Q: The target is Protein yippee-like At4g27745: MAQAIGPRLYSCCNCRNHVGLHDDIISKAFQGRTGRAFLFSHAMNIVVGPKEDRNLLTGLHTVADISCVDCNEPLGWKYERAYETSQKYKEGKFIFEKAKIVKEDW
The starting nanobody, numbered sequentially along its chain, is: EVQLVESGGGLVQPGRSLTLSCAASGSISDDYLMGWYRQAPGKQRELVAAIIFRVTTYADSVKGRFTISRDNAKNSIYLQMNSLRPEDTALYYCARIAIGGPDETYWGQGTQVTVSS

Structure prediction before any mutation:
Amino acid sequence: MAQAIGPRLYSCCNCRNHVGLHDDIISKAFQGRTGRAFLFSHAMNIVVGPKEDRNLLTGLHTVADISCVDCNEPLGWKYERAYETSQKYKEGKFIFEKAKIVKEDW
Amino acid sequence: EVQLVESGGGLVQPGRSLTLSCAASGSISDDYLMGWYRQAPGKQRELVAAIIFRVTTYADSVKGRFTISRDNAKNSIYLQMNSLRPEDTALYYCARIAIGGPDETYWGQGTQVTVSS
């Protein structure tokens, strides 16, 4: 079984624009409103919406929803700030909901 | 339904080292946030160190002296504690720390570390 050569990409579920790299995944154990969610260290071709404070089960966070730059499909959110020390690893990182992304050629 | 068991605590002299171990009965793979907390008498429980994938976080009071690590093959995490001080004396807890959604924090029962002359 041969592996694809080049980066393993994730794409927007709606328009297939490239939004993230498999190698940038920090964790697949997150949960969002639509089910499983993946924490990424980087994101591409996305629009970051307005910042808002949310009281999550893991404490207060400042987040911004993210959407596909081409089709405006909601994809997840960006963690702008985490106020609990245990959660600060999330700052500057991106959540893509699994249902909103698809593997591209792998 | 993760069970966590700490070991490696004890009485040590200032300036010495200890390694704490935490064995898990459930998944603590790279996807999960794992950590060490401590609670000294009369104080609140505080985060000492945490790890998820390749990302580590340390309390300012232990940075440079303590190192958290994960061994996925042994389903375990460790805390290497160097240059121990009397103020490091505490009950140390292993935890799988909640990361979001319906996730729960799972705690071990703790292992005592006492740093005294």
């Amino acid at each position: 079984m041969a592996q694809a050569i080049g980066p393993r990409l994730y794409s927007c579920c709606n328009c297939r624009n490239h939004v993230g790299l498999h190698d940038d995944i920090i964790s697949k154990a997150f949960q969002g409103r639509t089910g499983r969610a993946f924490l990424f260290s980087h994101a591409m071709n996305i629009v970051v919406g307005p910042k808002e404070d949310r009281n999550l089960l893991t404490g207060l966070h400042t987040v911004a929803d993210i959407s596909c730059v081409d089709c405006n499909e909601p994809l997840g959110w960006k963690y702008e700030r985490a106020y609990e020390t245990s959660q600060k690893y999330k700052e500057g990182k991106f959540i893509f909901e699994k249902a909103k992304i698809v593997k591209e050629d792998w | 339904e993760v069970q966590l068991v700490e070991s490696g605590g004890g009485l040590v002299q200032p300036g010495r080292s200890l390694t704490l171990s935490c064995a898990a009965s459930g998944s603590i793979s790279d996807d999960y946030l794992m950590g060490w907390y401590r609670q000294a008498p009369g104080k609140q429980r505080e985060l000492v160190a945490a790890i998820i994938f390749r990302v580590t976080t340390y309390a300012d009071s232990v940075k440079g002296r303590f190192t958290i690590s994960r061994d996925n093959a042994k389903n375990s995490i460790y805390l290497q504690m160097n240059s121990l001080r009397p103020e490091d004396t505490a009950l140390y807890y292993c935890a799988r720390i909640a990361i979001g959604g319906p996730d729960e924090t799972y705690w071990g029962q703790g292992t005592q570390v006492t740093v005294s002359s």

A: All structures and binding outcomes here are computed predictions, not measurements.

Q: True or false: a nanobody with D31N and I52S would outperform the starting baseline.

A: False, it is predicted to underperform. In CDR1, binder Asp31 packs against and hydrogen-bonds to target Ser27 and Lys28. In CDR2, Ile52 meets target Ile26, Ser27 and Tyr89. The mutations remove a charge and a hydrophobic side chain, but the variant cannot be placed reliably, and neither can be blamed alone.

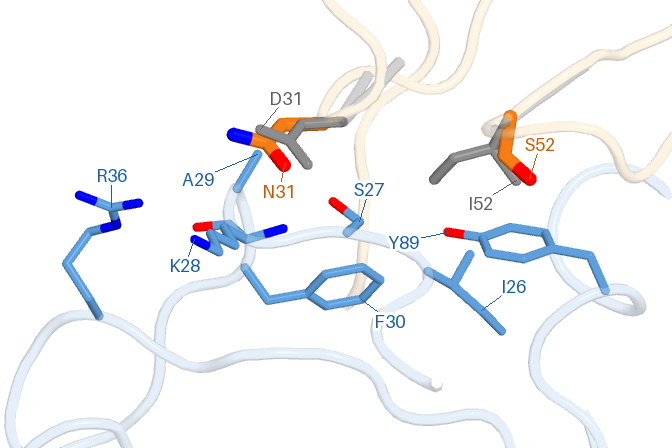
D31N and I52S overlaid on the baseline pose, with old side chains gray, new ones orange and target residues, including Ile26, Ser27, Lys28 and Tyr89, blue. Dashes in these pictures mark polar contacts in a single prediction; the text follows the consensus of the predictions, so the two can differ.

Q: What does I97T do to binding?

A: It weakens predicted binding. The binder's Ile97, in CDR3, rests against target Ser86. Threonine is smaller and more polar, so it may fill that space less well, though its position is too uncertain to tell.

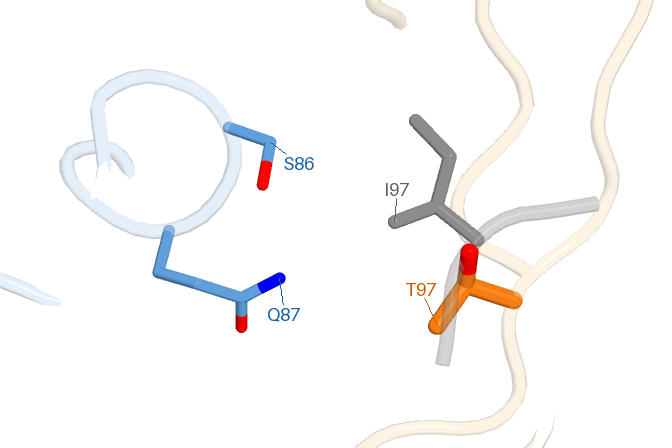
I97T overlaid on the baseline pose beside target Ser86 and Gln87.

Q: True or false: F53W makes the nanobody a weaker binder.

A: False, it is predicted to bind far more strongly and becomes the baseline. Both rings at this CDR2 position lie against target Ile26, while binder Ile52 loses its contact with target Ser27. The broader indole may cover the hydrophobic Ile26 better, although the contacts alone do not explain so large a gain.

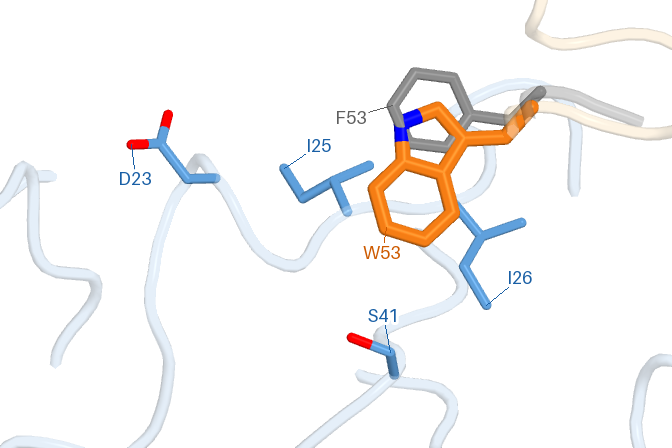
F53W with target Asp23, Ile25, Ile26 and Ser41.

Q: Would D31W tighten or loosen the grip on the target?

A: Loosen it, by prediction. Tryptophan keeps the packing against target Ser27 and Lys28 and the backbone hydrogen bond to Ser27. It gives up aspartate's hydrogen bond to the Lys28 backbone, a loss that seems to go uncompensated in this variant.

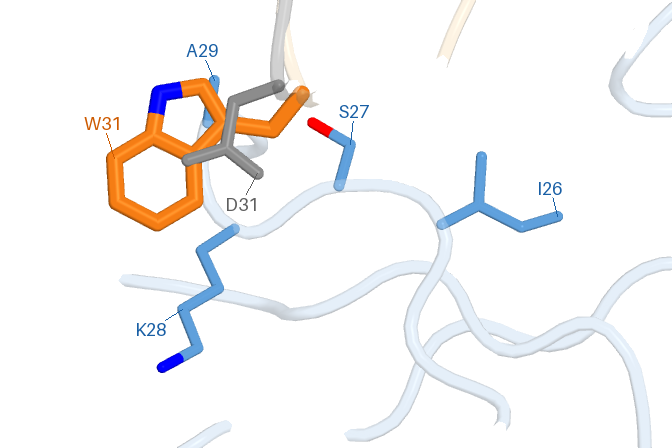
D31W with target Ile26, Ser27, Lys28 and Ala29.

Q: Does I99W with G101Q weaken binding?

A: Yes, predicted binding falls sharply. In CDR3, Ile99 sits against target Ala29 and Phe30 and makes a backbone hydrogen bond to Lys90, while binder Gly101 grazes target Gln31 and Leu57. Both mutations add bulk and could crowd the loop, but no dependable pose emerges to show it.

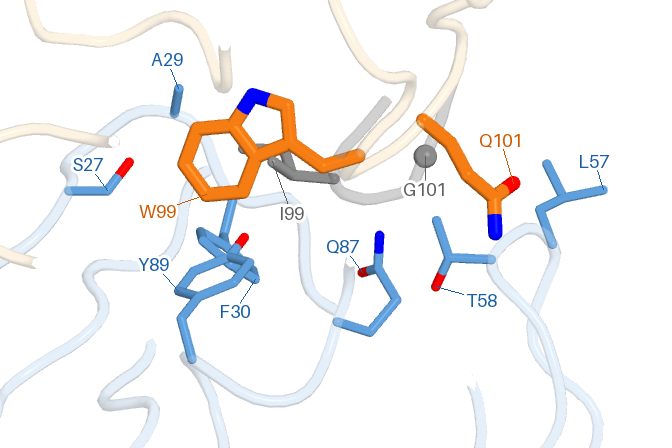
I99W and G101Q near target Ala29, Phe30 and Leu57.

Q: True or false: the W53G and I99T variant would outperform the baseline.

A: False, it is expected to bind less well. Without the ring, binder position 53 only brushes target Ile26. Thr99 retains target Phe30 and the backbone bond to Lys90 but loses Ala29. Elsewhere, binder Ile52 regains target Ser27, and binder Ile97 leaves target Ser86. Reduced hydrophobic packing at either mutated site could be responsible.

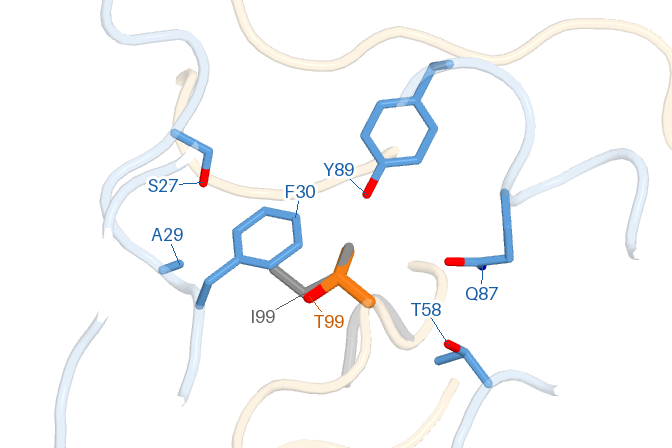
I99T near target Ala29, Phe30 and Tyr89.

Q: What does D31W do to binding when paired with G100N?

A: The pair strengthens predicted binding, and both mutations join the baseline. Trp31 keeps the backbone bond to target Ser27 and here lies along Ile25, Ile26, Ser27 and Lys28. In CDR3, Gly100 hardly reaches target Thr58, whereas Asn100 packs against target Phe30 and hydrogen-bonds to the Gln31 backbone. Since D31W alone fares worse, the comparison points to G100N, whose amide may give the loop an extra anchor.

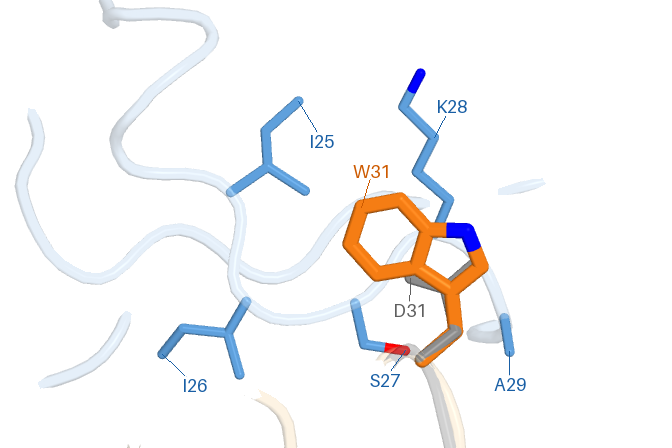
D31W with target Ile25, Ile26, Ser27 and Lys28.

Q: True or false: V55L makes the nanobody a weaker binder.

A: False, its computed binding is stronger, and Leu55 is carried forward. In CDR2, Val55 packs against target Tyr89, while leucine only skims Ile26, Tyr89 and Lys93. Those contacts do not explain the gain. However, binder Trp53 now also reaches target Ser41, so the longer side chain may help by settling its neighbor.

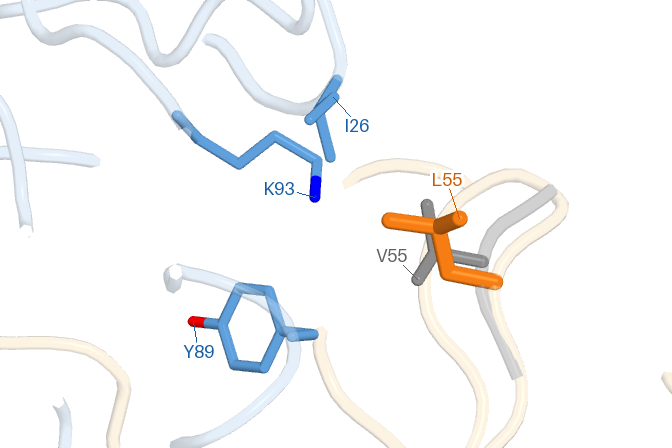
V55L with target Ile26, Tyr89 and Lys93.

Q: Would I99N with N100I tighten or loosen the grip?

A: Loosen it greatly, the predictions say. Asn99 keeps the backbone bond to target Lys90 and adds a hydrogen bond to Tyr89, but gives up packing against Ala29 and Phe30. Ile100 still meets target Phe30, yet its hydrocarbon side chain cannot bond to the Gln31 backbone. Binder Tyr32 also loses target Ala29. The loop appears to prefer the hydrophobic residue first and the polar one second.

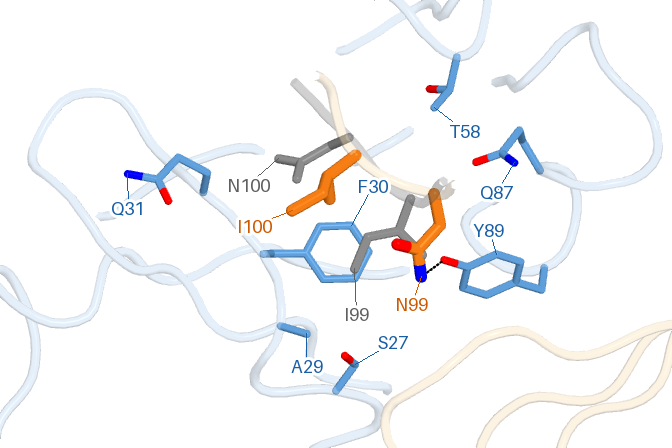
I99N and N100I near target Ala29, Phe30, Gln31 and Tyr89.

Q: Does Y32F weaken binding?

A: No, predicted binding looks about the same, and the baseline keeps Tyr32. Either ring at this CDR1 position rests against target Ala29, which suggests that the hydroxyl contributes little.

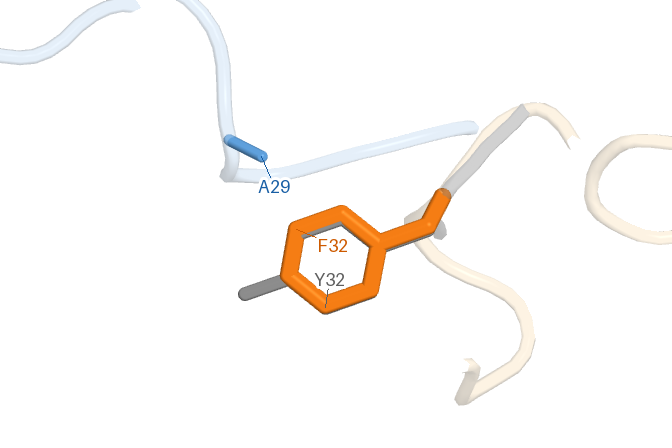
Y32F beside target Ala29.

Q: True or false: the W31L and I52L variant would outperform the baseline.

A: False, it is predicted to fall far short. In the current baseline, Trp31 lies against target Ser27 and Lys28, and Ile52 against target Ile26 and Tyr89. Leucine keeps both sites hydrophobic, so size or branching may matter. The variant has no trustworthy pose, and this trial cannot separate the two mutations.

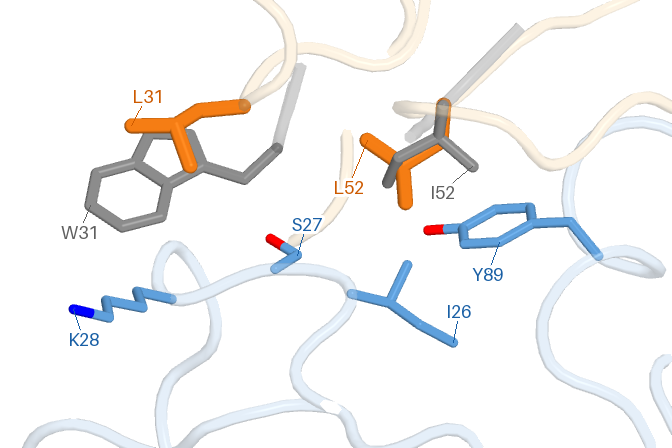
W31L and I52L with target Ile26, Ser27, Lys28 and Tyr89.

Q: What do I52Y and W53F do to binding?

A: They weaken predicted binding severely. Baseline Ile52 and Trp53 share target Ile26 and also touch Tyr89 and Ser41, respectively. The variant's contacts are unresolved. W53F undoes an earlier gain, and tyrosine may be too bulky at position 52, though its share of the loss is unknown.

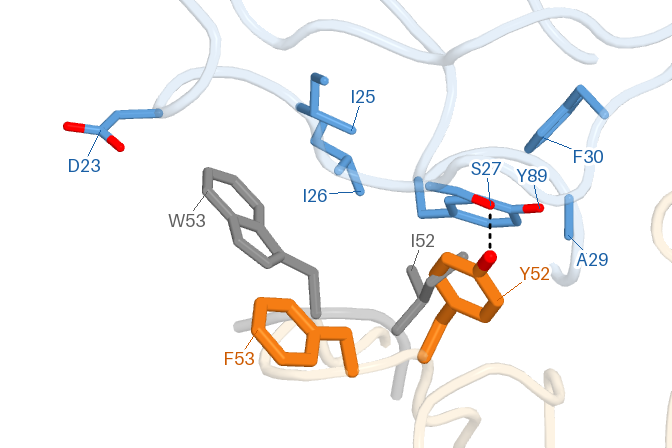
I52Y and W53F near target Ile25, Ile26 and Tyr89.

Q: True or false: I99Y makes the nanobody a weaker binder.

A: True, it is predicted to be much weaker. No convincing bound arrangement remains, and this time position 99 is the only change. The spot beside target Ala29 and Phe30 seems to suit a compact, branched hydrocarbon better than a long aromatic side chain with a polar tip.

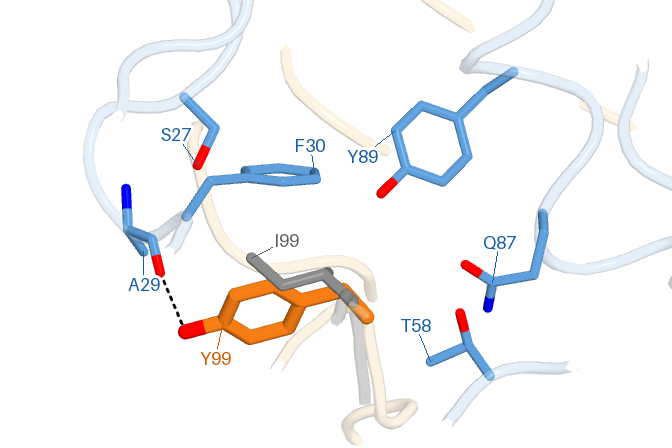
I99Y near target Ala29, Phe30 and Tyr89.

Q: Would W31P with G101N tighten or loosen the grip?

A: Loosen it markedly, by prediction. Trp31 offers target Ser27 packing and a backbone hydrogen bond, and binder Gly101 lightly touches target Leu57. Proline removes the indole and the backbone NH, while replacing glycine restricts how CDR3 can bend. Either could hurt, but the variant's placement is too doubtful to say.

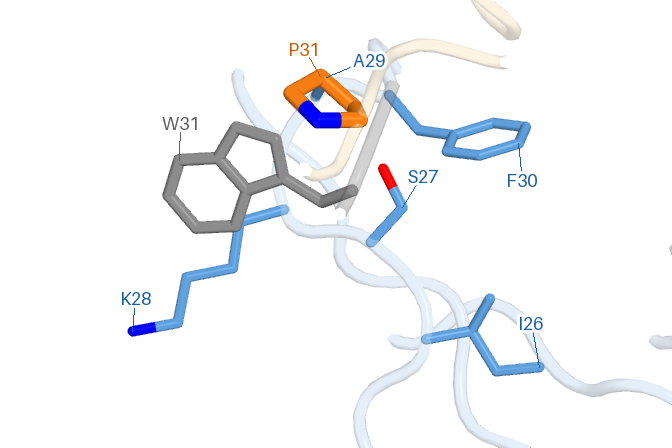
W31P overlaid on the baseline pose near target Ile26, Ser27 and Lys28.

Q: Does W31T with I99H weaken binding?

A: Yes, computed binding drops steeply. Thr31 adds a hydrogen bond to target Ser27 but stops packing against Ser27 and Lys28. His99 keeps target Phe30 and trades its Ala29 packing for hydrogen bonds to the Ala29 backbone and Tyr89. The existing backbone bonds survive, and binder Leu55 settles against target Tyr89. Polar groups must shed water to bond at an interface, so the new bonds may not repay the lost packing.

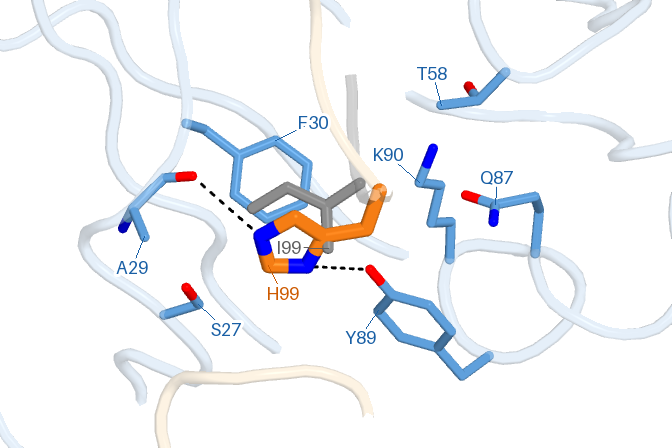
I99H near target Ala29, Phe30, Tyr89 and Lys90.

Q: True or false: the L33Y and I99S variant would outperform the baseline.

A: False, it is expected to bind far less well. In CDR1, Leu33 contacts target Tyr89. Tyrosine keeps that contact, packs against target Ser86 and bonds to its backbone, while binder Ile97 loses Ser86. Ser99 retains target Phe30 and Lys90 and adds a backbone bond to Thr58, but loses Ala29. Again, added hydrogen bonds apparently fail to offset lost packing, though neither mutation is isolated.

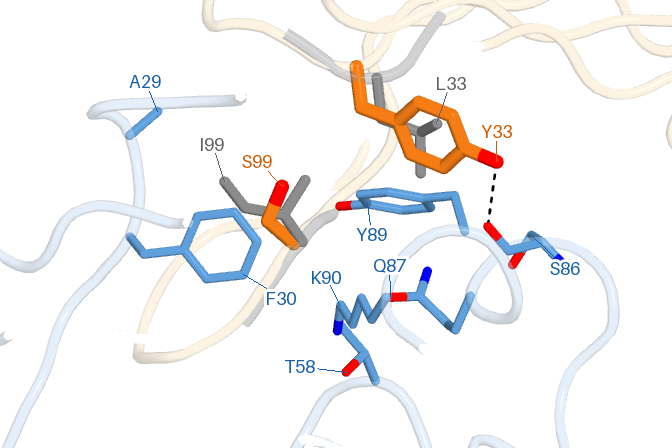
L33Y and I99S near target Ala29, Phe30, Thr58, Ser86 and Tyr89.

Q: What do L33V and G101K do to binding?

A: They greatly weaken predicted binding. Valine is shorter than Leu33 and might not reach target Tyr89, while lysine puts a long, charged chain where Gly101 skirts target Leu57. Without a reliable pose, both explanations are tentative.

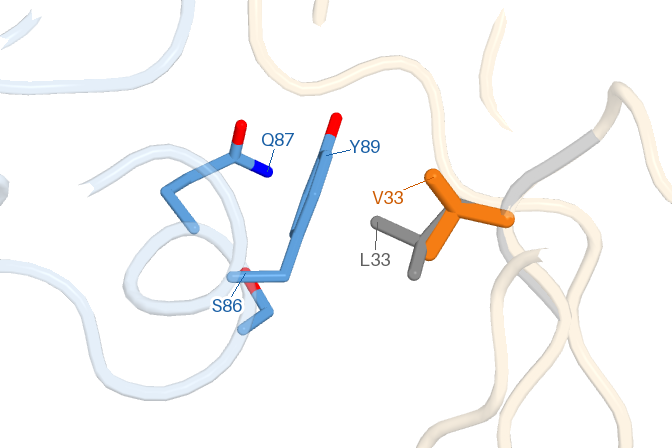
L33V overlaid on the baseline pose with target Ser86, Gln87 and Tyr89.

Q: Which design ranks best overall?

A: The one carrying D31W, F53W, V55L and G100N, which has a confidently modelled interface and is predicted to bind far better than the start.
Its sequence is: EVQLVESGGGLVQPGRSLTLSCAASGSISDWYLMGWYRQAPGKQRELVAAIIWRLTTYADSVKGRFTISRDNAKNSIYLQMNSLRPEDTALYYCARIAINGPDETYWGQGTQVTVSS

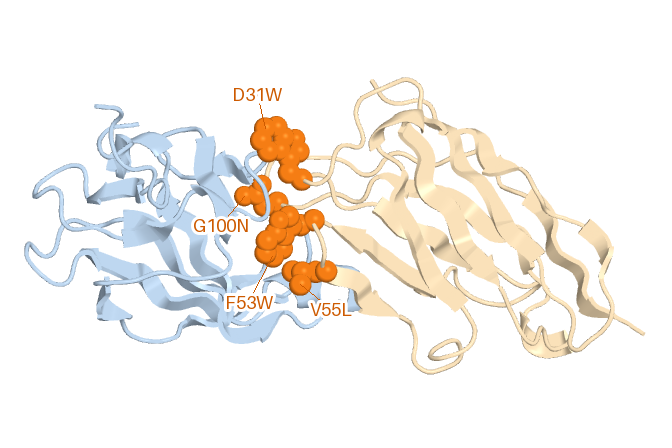
The final complex, with the target pale blue, the binder pale orange and the side chains that differ from the start as orange spheres.

Q: What does this target want from a binder?

A: The predictions favor well-fitted packing along the target's stretch from Ile26 to Phe30 and around Tyr89. On the binder, the clearest preferences are a broad tryptophan at 53 against target Ile26 and a compact isoleucine at 99 against target Ala29 and Phe30. They also favor Asn100, whose amide reaches the target's Gln31 backbone, and Leu55, which may act indirectly. Trp31 covers target Ser27 and Lys28 but comes out ahead only alongside Asn100, and position 32 accepts tyrosine or phenylalanine.

The binder's aliphatic Leu33, Ile52, Ile97 and framework Leu47 complete the packing against the target helix bearing Thr85, Ser86 and Tyr89, while binder Ala98 makes a backbone bond to target Gln87.

The predictions disfavor threonine at 97 and polar or aromatic replacements at 99, even those that add hydrogen bonds, although only tyrosine is tested alone there. They also lean toward keeping Leu33, Ile52 and Gly101, on the weaker evidence of paired mutations.